Side-chain changes in an antibody Fv designed against a transposon-transfer assisting protein

The target is a transposon-transfer assisting protein from Eubacteriales, possibly a single domain of it: MMMFNVEEQNILAVLHAETREATIADIRMVLDNIDDLELEEVCRHTLNKLMKISDEEYAALDLEVDEGFAYEE

The starting binder is an antibody Fv: VH: EVQLQESGPGLAKPSQTLSLTCSVTGSSVTSHILNWIRKFPGNKLEYMGYIRRRGSTNYNPSLKSQISITRDTSKNHYYLQLNSVTTEDTATYYCARAELVTSILDVWGTGTTVTVSS VL: DIVLTQSPASLPVSLGQRATISCRASKSVSSSGIEYLHWYQQKPGQPPKPLIYLADNLESGVPARFSGSGSGTDFTLNIHPVEEEDAATYYCQHHGRDQLTFGGGTKLEIK

Predicted complex (target, then binder):
């Protein structure tokens, strides 16, 4: 089973979409606009992991939704 | 489709500055992580350095005092300068794009050969 | 720094047989469970051509007779069956956060 670390889970919690392909597209767009080397690395790891899993594995991910004030945006 | 093409002087003398150009077609130089690699006689490859999409650079420590990688967005070119060359800098020089996600060098120029000789 | 050591340096192989090329890293090339190790093929008079990314993924257009495996420090490129057009030099390459390095190359020759 593909494991996402805490930083990668945070990226997914913010940027996940209904399908694996749409989530990949969203994270690629963010990667195109980052100038922070460490955040770029996390995005690359997340993308490389998403590309290795199946759509079924993606759908089974339990991506926690942010609780609290972040949802107000 | 993105294409890369190197050009350079072909011949240089020891102690000169070597200046090479990588011309880009099919996209902008600001869209790529562009690497310079050279191949020595004997087929050994050496990474030289790269320039990120926002213009910052990373250089092989062994070359850091001699190397400069820049670009010109209006001409859509990347440049390599290597100062104070010796005969040991005789090589075929390539520019190559690193794929953003996987980091594989997926697009290469055809290479330009430089001989450093008295 | 990471040093990549390829073996053998020269590999003569008969048509139809299996070629096995080794790449060993002085330190792990794994980051977050992803193996940042790539393979390239270079024929005389041509630039290197990407073959395999992230240890075991075939680049588009690369024949299925090419395969990669390995993790951490030990990686293998396999070609089976070997065909005449496979005569070339093969390189492994690591791209880390601030490191890029190439293996020394393996020249595949058809007997």
């Amino acid at each position: 089973m593909m494991m996402f670390n805490v930083e990668e889970q945070n990226i997914l919690a913010v940027l996940h979409a209904e399908t694996r392909e749409a989530t990949i597209a969203d994270i690629r767009m963010v990667l195109d606009n980052i100038d922070d080397l460490e955040l770029e690395e996390v995005c690359r790891h997340t993308l490389n992991k998403l590309m290795k899993i199946s759509d079924e594995e993606y759908a089974a991910l339990d991506l926690e939704v942010d609780e609290g004030f972040a949802y107000e945006e | 489709e993105v294409q890369l093409q190197e050009s350079g002087p072909g011949l240089a003398k020891p102690s000169q500055t070597l200046s090479l150009t990588c011309s880009v077609t099919g996209s902008s130089v600001t869209s790529h992580i562009l690497n310079w690699i050279r191949k020595f006689p004997g087929n050994k490859l050496e990474y030289m350095g790269y320039i990120r999409r926002r213009g910052s650079t990373n250089y092989n420590p062994s070359l850091k005092s001699q190397i400069s990688i820049t670009r010109d967005t209006s001409k859509n070119h990347y440049y390599l300068q290597l100062n104070s060359v010796t005969t040991e800098d005789t090589a075929t020089y390539y520019c190559a794009r690193a794929e953003l996600v996987t980091s594989i060098l997926d697009v290469w120029g055809t290479g330009t050969t430089v001989t450093v000789s008295s | 720094d990471i040093v990549l050591t390829q073996s053998p340096a020269s590999l003569p192989v008969s048509l139809g047989q299996r070629a096995t090329i080794s790449c060993r890293a002085s330190k792990s090339v794994s980051s977050s469970g992803i193996e940042y190790l790539h393979w390239y093929q270079q024929k005389p008079g041509q630039p290197p051509k990407p073959l395999i990314y992230l240890a075991d993924n075939l680049e588009s257009g690369v024949p299925a007779r090419f395969s990669g495996s390995g993790s951490g420090t030990d990686f293998t490129l396999n070609i089976h069956p070997v065909e005449e057009e496979d005569a070339a030099t093969y390189y492994c390459q690591h791209h880390g956060r601030d490191q890029l390095t190439f293996g020394g190359g393996t020249k595949l020759e058809i007997k």

Binder residues carry H: for the heavy chain or L: for the light chain, and target residues have no prefix. Numbering is sequential along each chain and follows no antibody scheme. All structures and binding effects here are model predictions, not experimental findings.

The site is mostly helical and rich in charge. At its acidic end, CDR-H2 places H:R52 against L37, H:R53 against D32, and H:R54 against N33 and D35. In the middle, CDR-H3 rests H:L100 on L31 and D32, and H:V101 on L47 and M51. CDR-L1 meets E8, H45, N48 and K49, flanked by salt bridges from L:D56 to K52 and L:R97 to E41. Each trial modifies the best design so far, called the reference, and is compared with it.

Trial 1 substitutes R to Y at position H:53 and I to Q at L:34, and is predicted to bind worse. In the reference, H:R53 pairs with D32 and hydrogen-bonds to the backbone of L31 and D32, while L:I34 lies against N48 and K49. The variant cannot be placed reliably, so lost charge and lost nonpolar contact are only possible explanations.

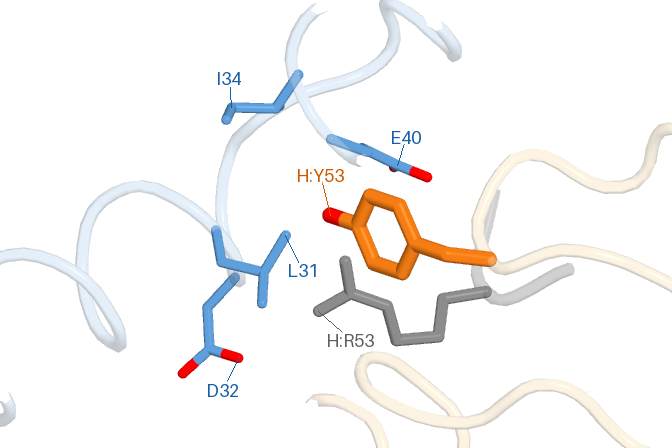
R to Y at H:53, laid onto the reference pose near L31, D32, I34 and E40, with the old side chain gray, the new one orange and target residues blue. Here and below, any dashes link polar atoms that lie close in one sampled model; the description keeps to bonds found in a majority of the models.

Trial 2 combines T to S at position H:102, S to G at L:31 and I to L at L:34, and underperforms in silico. Glycine lacks the hydroxyl with which L:S31 can hydrogen-bond to H45, and the other substitutions reshape side chains beside N48. With the variant's binding geometry uncertain, none can be singled out.

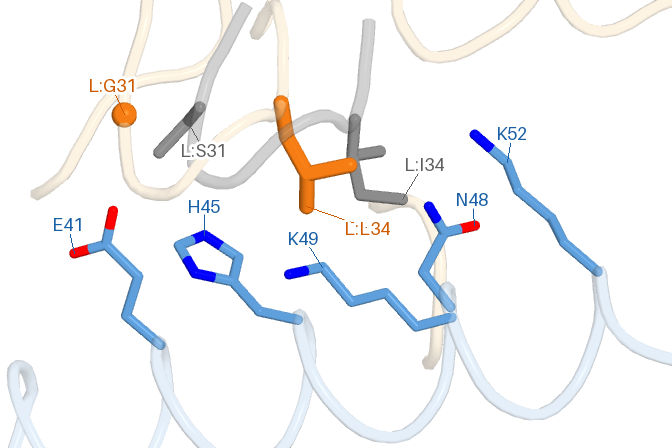
I to L at L:34 and S to G at L:31, with E41, H45, N48, K49 and K52.

Trial 3, H to N at position H:32 and Y to E at L:36, is predicted to bind far better and becomes the reference. L:Y36 leans on H45 and hydrogen-bonds to H45 and N48. Glutamate keeps a bond to H45 and adds a salt bridge to R44, while H:32 makes no lasting contact in either form. Elsewhere, H:R52 gains a salt bridge to E40, backbone bonding to R44 passes from H:L100 to H:V101 and H:T102, and L:S31 releases H45. An acid beside R44 plausibly helps, although an indirect effect of H:N32 remains possible.

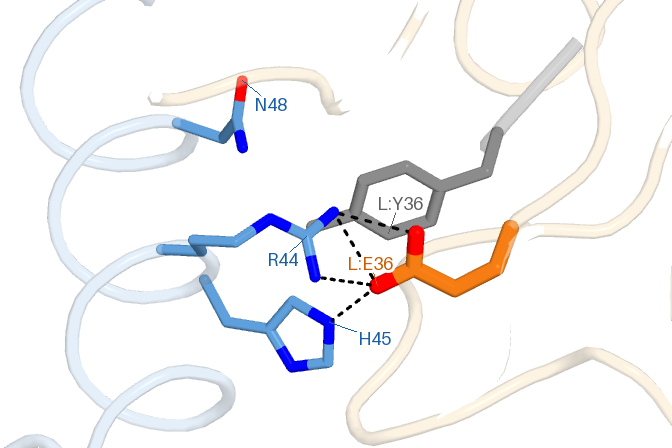
Y to E at L:36, with R44, H45 and N48.

Trial 4 makes R to D at position H:54, E to D at H:99 and I to L at H:104, and predicted binding worsens. H:R54 hydrogen-bonds to the backbone of N33, whereas aspartate sits against D35, where like charges probably repel. Its neighbours suffer too: H:R53 loses its salt bridge to D32, and H:S56 its bond to D35. The other two positions have little or no target contact.

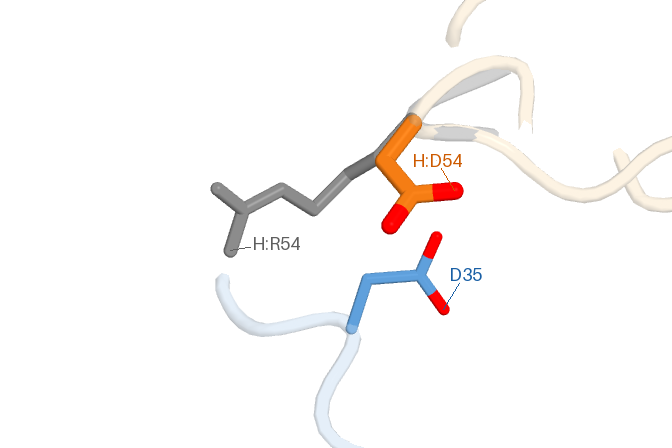
R to D at H:54 beside D35, with the old binder laid onto the new pose.

In trial 5, T to Y at position H:102 and S to T at L:32 give a variant that greatly underperforms in silico. The reference L:S32 hydrogen-bonds to N5, E8 and K49, and the H:T102 backbone bonds to R44. Both replacements add bulk, so crowding is plausible, but no dependable complex emerges to show it.

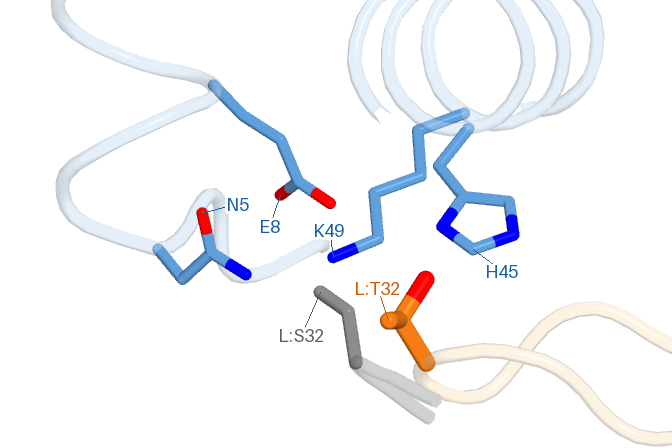
S to T at L:32, with N5, E8, H45 and K49.

Trial 6 brings R to E at position H:53, S to N at H:56 and S to D at L:32, and is predicted to bind far worse. The original residues engage D32, D35 and E8, respectively. The new arrangement is unresolved, but the substitutions would bring acids toward D32 and E8, suggesting repulsion at both ends of the site.

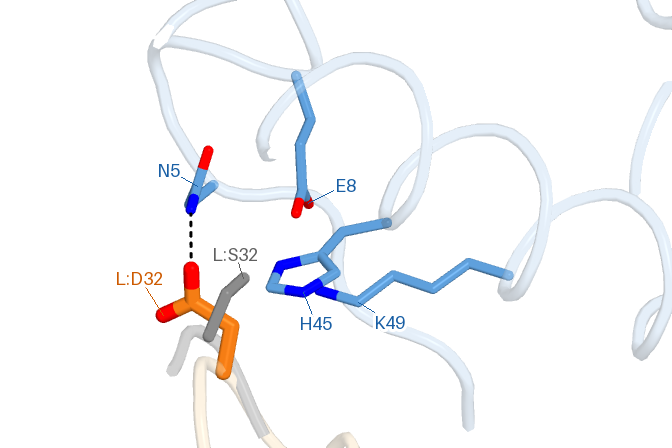
S to D at L:32, with N5, E8, H45 and K49.

Trial 7, with R to S at position H:54, S to N at H:103 and E to Q at L:35, outperforms the reference in silico and replaces it. H:S54 gives up N33 and hydrogen-bonds to D35, suggesting that a small neutral donor suits this acid better than aspartate does. H:N103 lies more fully against R44 than serine does, and L:35 stays off the target. H:R53 also exchanges D32 for E40 as its charge partner and reaches the I34 backbone. The gain belongs to the set as a whole.

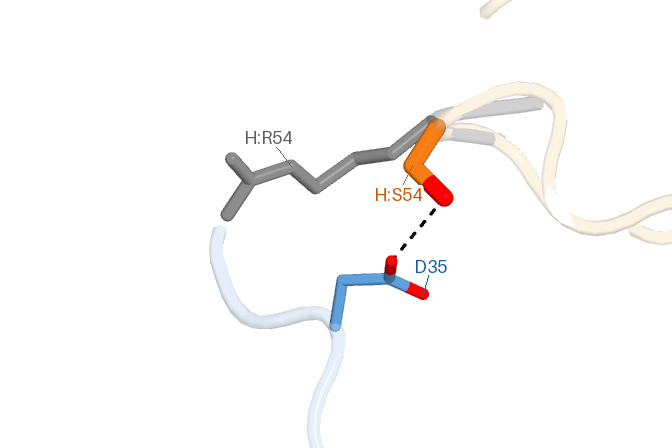
R to S at H:54 beside D35, with the old binder laid onto the new pose.

Trial 8 makes N to L at position H:103, I to L at H:104 and S to T at L:30, leaving predicted binding about the same, so the reference stays. Leucine rests on R44 as asparagine does, suggesting that this contact needs no amide. The other two positions remain out of steady contact, and a salt bridge gained between H:E99 and R28 brings no evident net benefit.

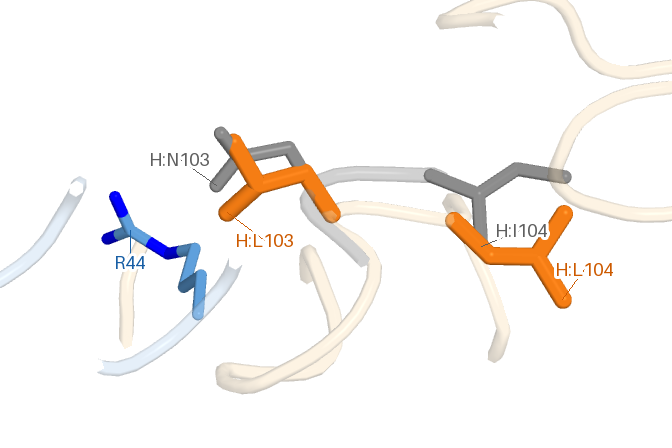
N to L at H:103 and I to L at H:104, with R44.

Trial 9 substitutes L to M at position H:100, T to A at H:102 and S to G at L:32, and underperforms in silico. Methionine keeps contact with L31 but not D32, and alanine loses threonine's glancing contact with R44 and N48. L:G32 retains the backbone bond to K49 but has no side chain to bond with N5, E8 and K49, a likely cost.

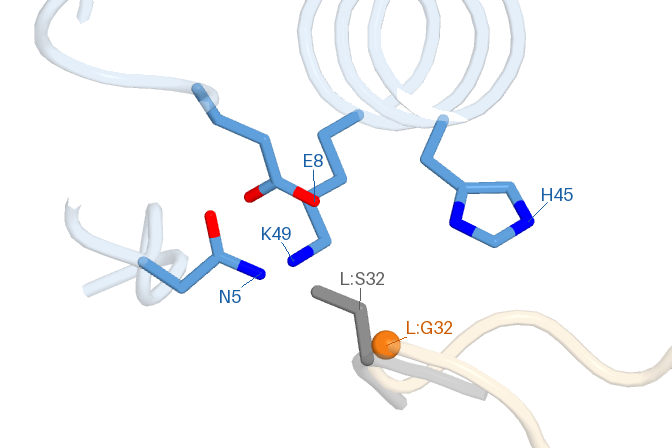
S to G at L:32, with N5, E8, H45 and K49.

With N to W at position H:103, S to D at L:32 and I to Y at L:34, trial 10 is predicted to bind far worse. Large rings replace the residues lying against R44 (H:N103) and against H45 and K49 (L:I34), and an acid again replaces the serine beside E8. Crowding and repulsion are reasonable guesses, as the model settles on no convincing placement.

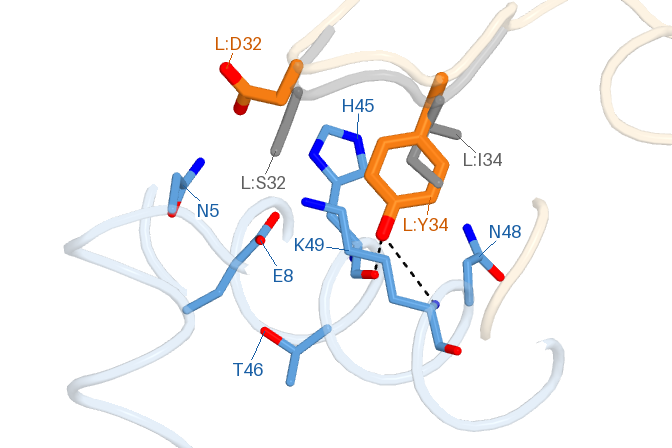
S to D at L:32 and I to Y at L:34, with N5, E8, H45, T46, N48 and K49.

Trial 11 combines T to S at position H:102, S to A at L:32 and N to D at L:57, and underperforms in silico by a wide margin. L:D57 turns a hydrogen bond with K52 into a salt bridge. However, L:A32 keeps only the H45 contact and the backbone bond to K49, H:S102 has no steady contact, and H:R53 loses its pairing with E40. The new charge pair apparently cannot offset these losses.

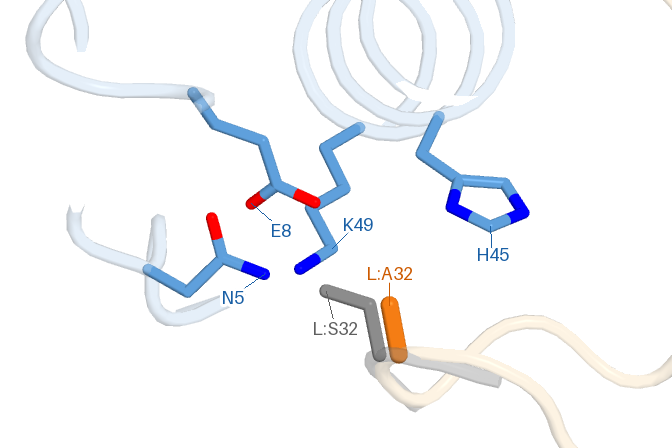
S to A at L:32, with N5, E8, H45 and K49.

Trial 12 makes R to L at position H:52, R to Y at H:53 and S to N at H:56, and predicted binding falls sharply. In the reference, H:R52 pairs with D35 and E40, H:R53 engages E40 and the target backbone, and H:S56 only grazes D35. Removing both positive charges probably spoils the match to this acidic patch, though the variant's own contacts are uncertain.

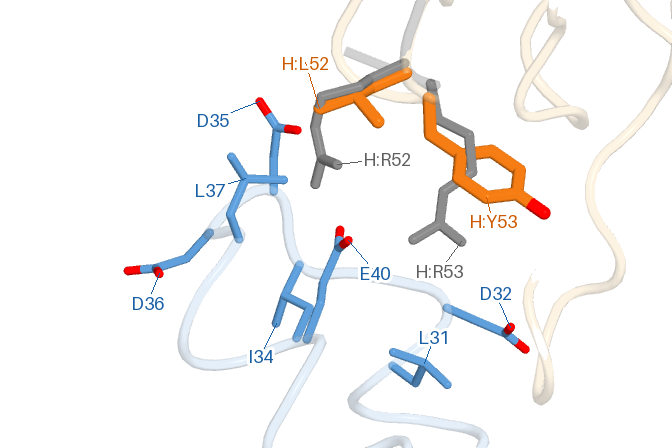
R to L at H:52 and R to Y at H:53, laid onto the reference pose near D32, D35, L37 and E40.

Trial 13, A to E at position H:98, E to D at H:99 and N to L at H:103, is predicted to bind better and is carried forward as the reference. Neither H:98 nor H:99 contacts the target steadily before or after, H:103 stays against R44, and H:L100 loosens from L31. These contacts do not explain the gain. Only H:E98 has not appeared in an earlier trial, but it is not tested alone.

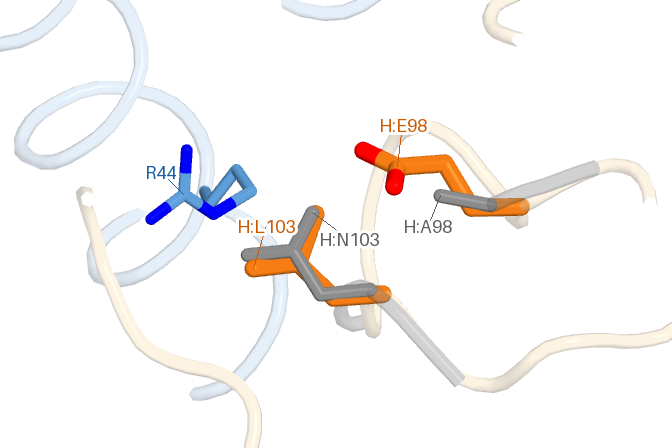
N to L at H:103 and A to E at H:98, with R44.

Trial 14 brings R to P at position H:52, L to G at H:100 and E to D at L:36, and greatly underperforms in silico. Proline loses the salt bridges to D35 and E40, and the binder sits differently. L:36 now pairs with R28 instead of bonding to H45, and H:100 brushes E21 instead of L31, D32 and R44. The new salt bridge therefore says little about aspartate in the original orientation.

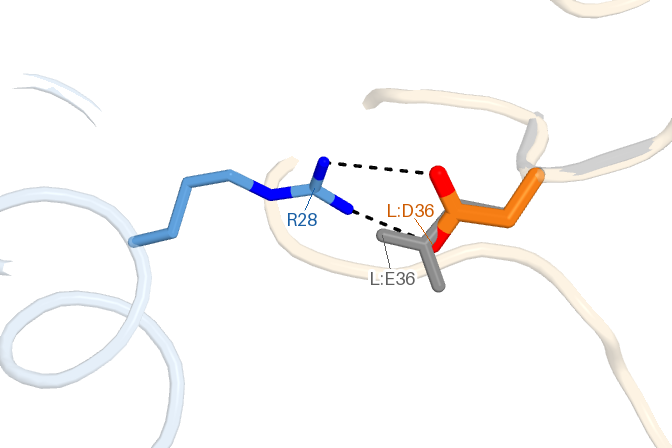
E to D at L:36 beside R28, with the old binder laid onto the new pose.

Trial 15 substitutes T to V at position H:102, L to G at H:103 and S to T at L:32, and is predicted to bind far worse. Glycine surrenders most of leucine's contact with R44. L:T32 still bonds to E8 and K49 but loses N5 and H45, suggesting that a hydroxyl alone does not reproduce serine's fit. R44 gains backbone bonds from H:V101 and H:V102 and a salt bridge from L:E36, without rescuing the variant.

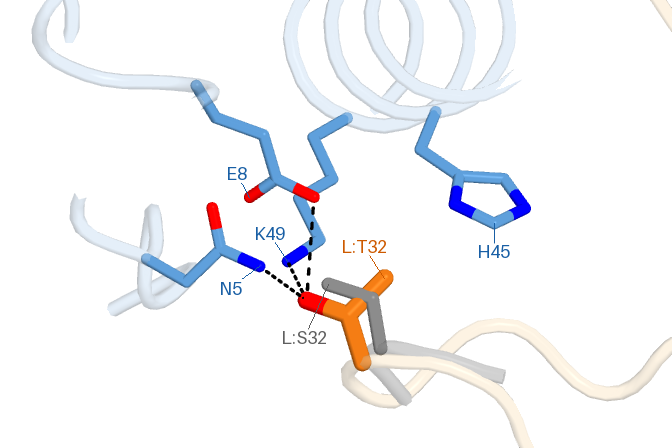
S to T at L:32, with N5, E8, H45 and K49.

In trial 16, R to N at position H:52, L to Y at H:100 and V to Q at H:101 lead to much worse predicted binding. Tyrosine settles against L31 and hydrogen-bonds to D32, while glutamine keeps valine's contacts and adds a bond to R28. H:N52, however, offers only a hydrogen bond to D35 in place of salt bridges to D35 and E40. The lost charge may outweigh the added contacts.

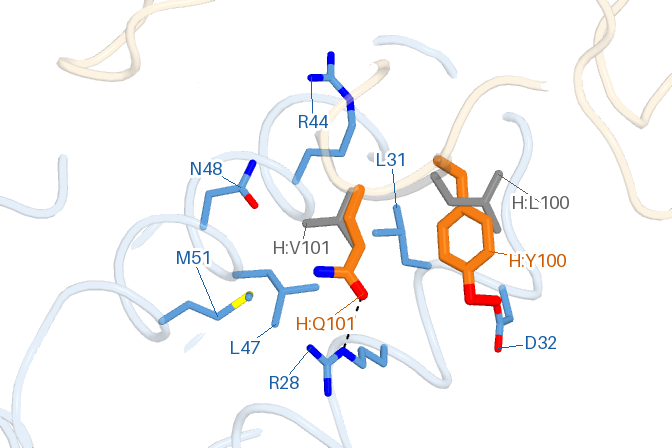
V to Q at H:101 and L to Y at H:100, with target residues including R28, L31, D32, L47 and N48.

The best design is that of trial 13, predicted to bind far better than the start, with a confidently modelled interface: VH: EVQLQESGPGLAKPSQTLSLTCSVTGSSVTSNILNWIRKFPGNKLEYMGYIRRSGSTNYNPSLKSQISITRDTSKNHYYLQLNSVTTEDTATYYCAREDLVTLILDVWGTGTTVTVSS VL: DIVLTQSPASLPVSLGQRATISCRASKSVSSSGIQELHWYQQKPGQPPKPLIYLADNLESGVPARFSGSGSGTDFTLNIHPVEEEDAATYYCQHHGRDQLTFGGGTKLEIK

It carries H:N32 and L:E36 from trial 3, H:S54 and L:Q35 from trial 7, and H:E98, H:D99 and H:L103 from trial 13.

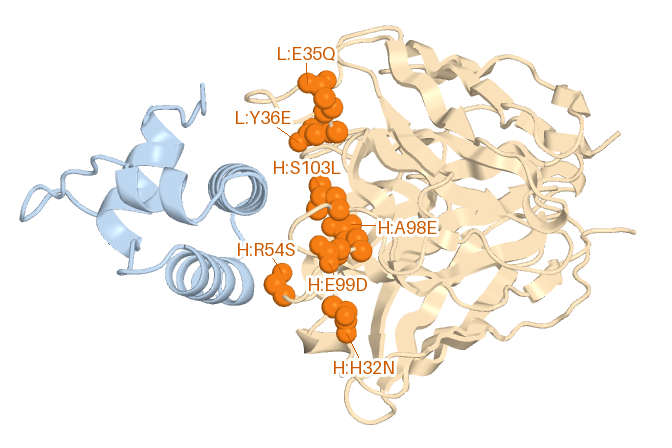
The whole final complex, with the target pale blue, the binder pale orange and side chains that differ from the start as orange spheres.

Because every trial changes several residues, the target's preferences are inferences from recurring patterns. At the acidic end, the predictions favor arginine at H:52 for D35 and E40, arginine at H:53 for the backbone of L31, D32 and I34, and a small neutral donor at H:54 for D35. In the middle, they favor keeping H:V101 against L47 and a medium-sized side chain, leucine or asparagine, at H:103 against R44.

On the light chain, they favor serine at L:32 for N5, E8 and K49, since every variant replacing it underperforms in silico. Glutamate is the favored residue at L:36, where it bonds to H45, although in the best design it lies near E41 and no longer pairs with R44. L:I34 against H45 and K49, L:L54 against N48, L:D56 and L:N57 with K52, and L:R97 with E38 and E41 complete the interface.

The predictions disfavor acids facing D32, D35 or E8, loss of the arginines at H:52 and H:53, and, less certainly, aromatic rings or glycine at the tip of CDR-H3. They favor preserving the existing polar networks over trading them for new contacts elsewhere.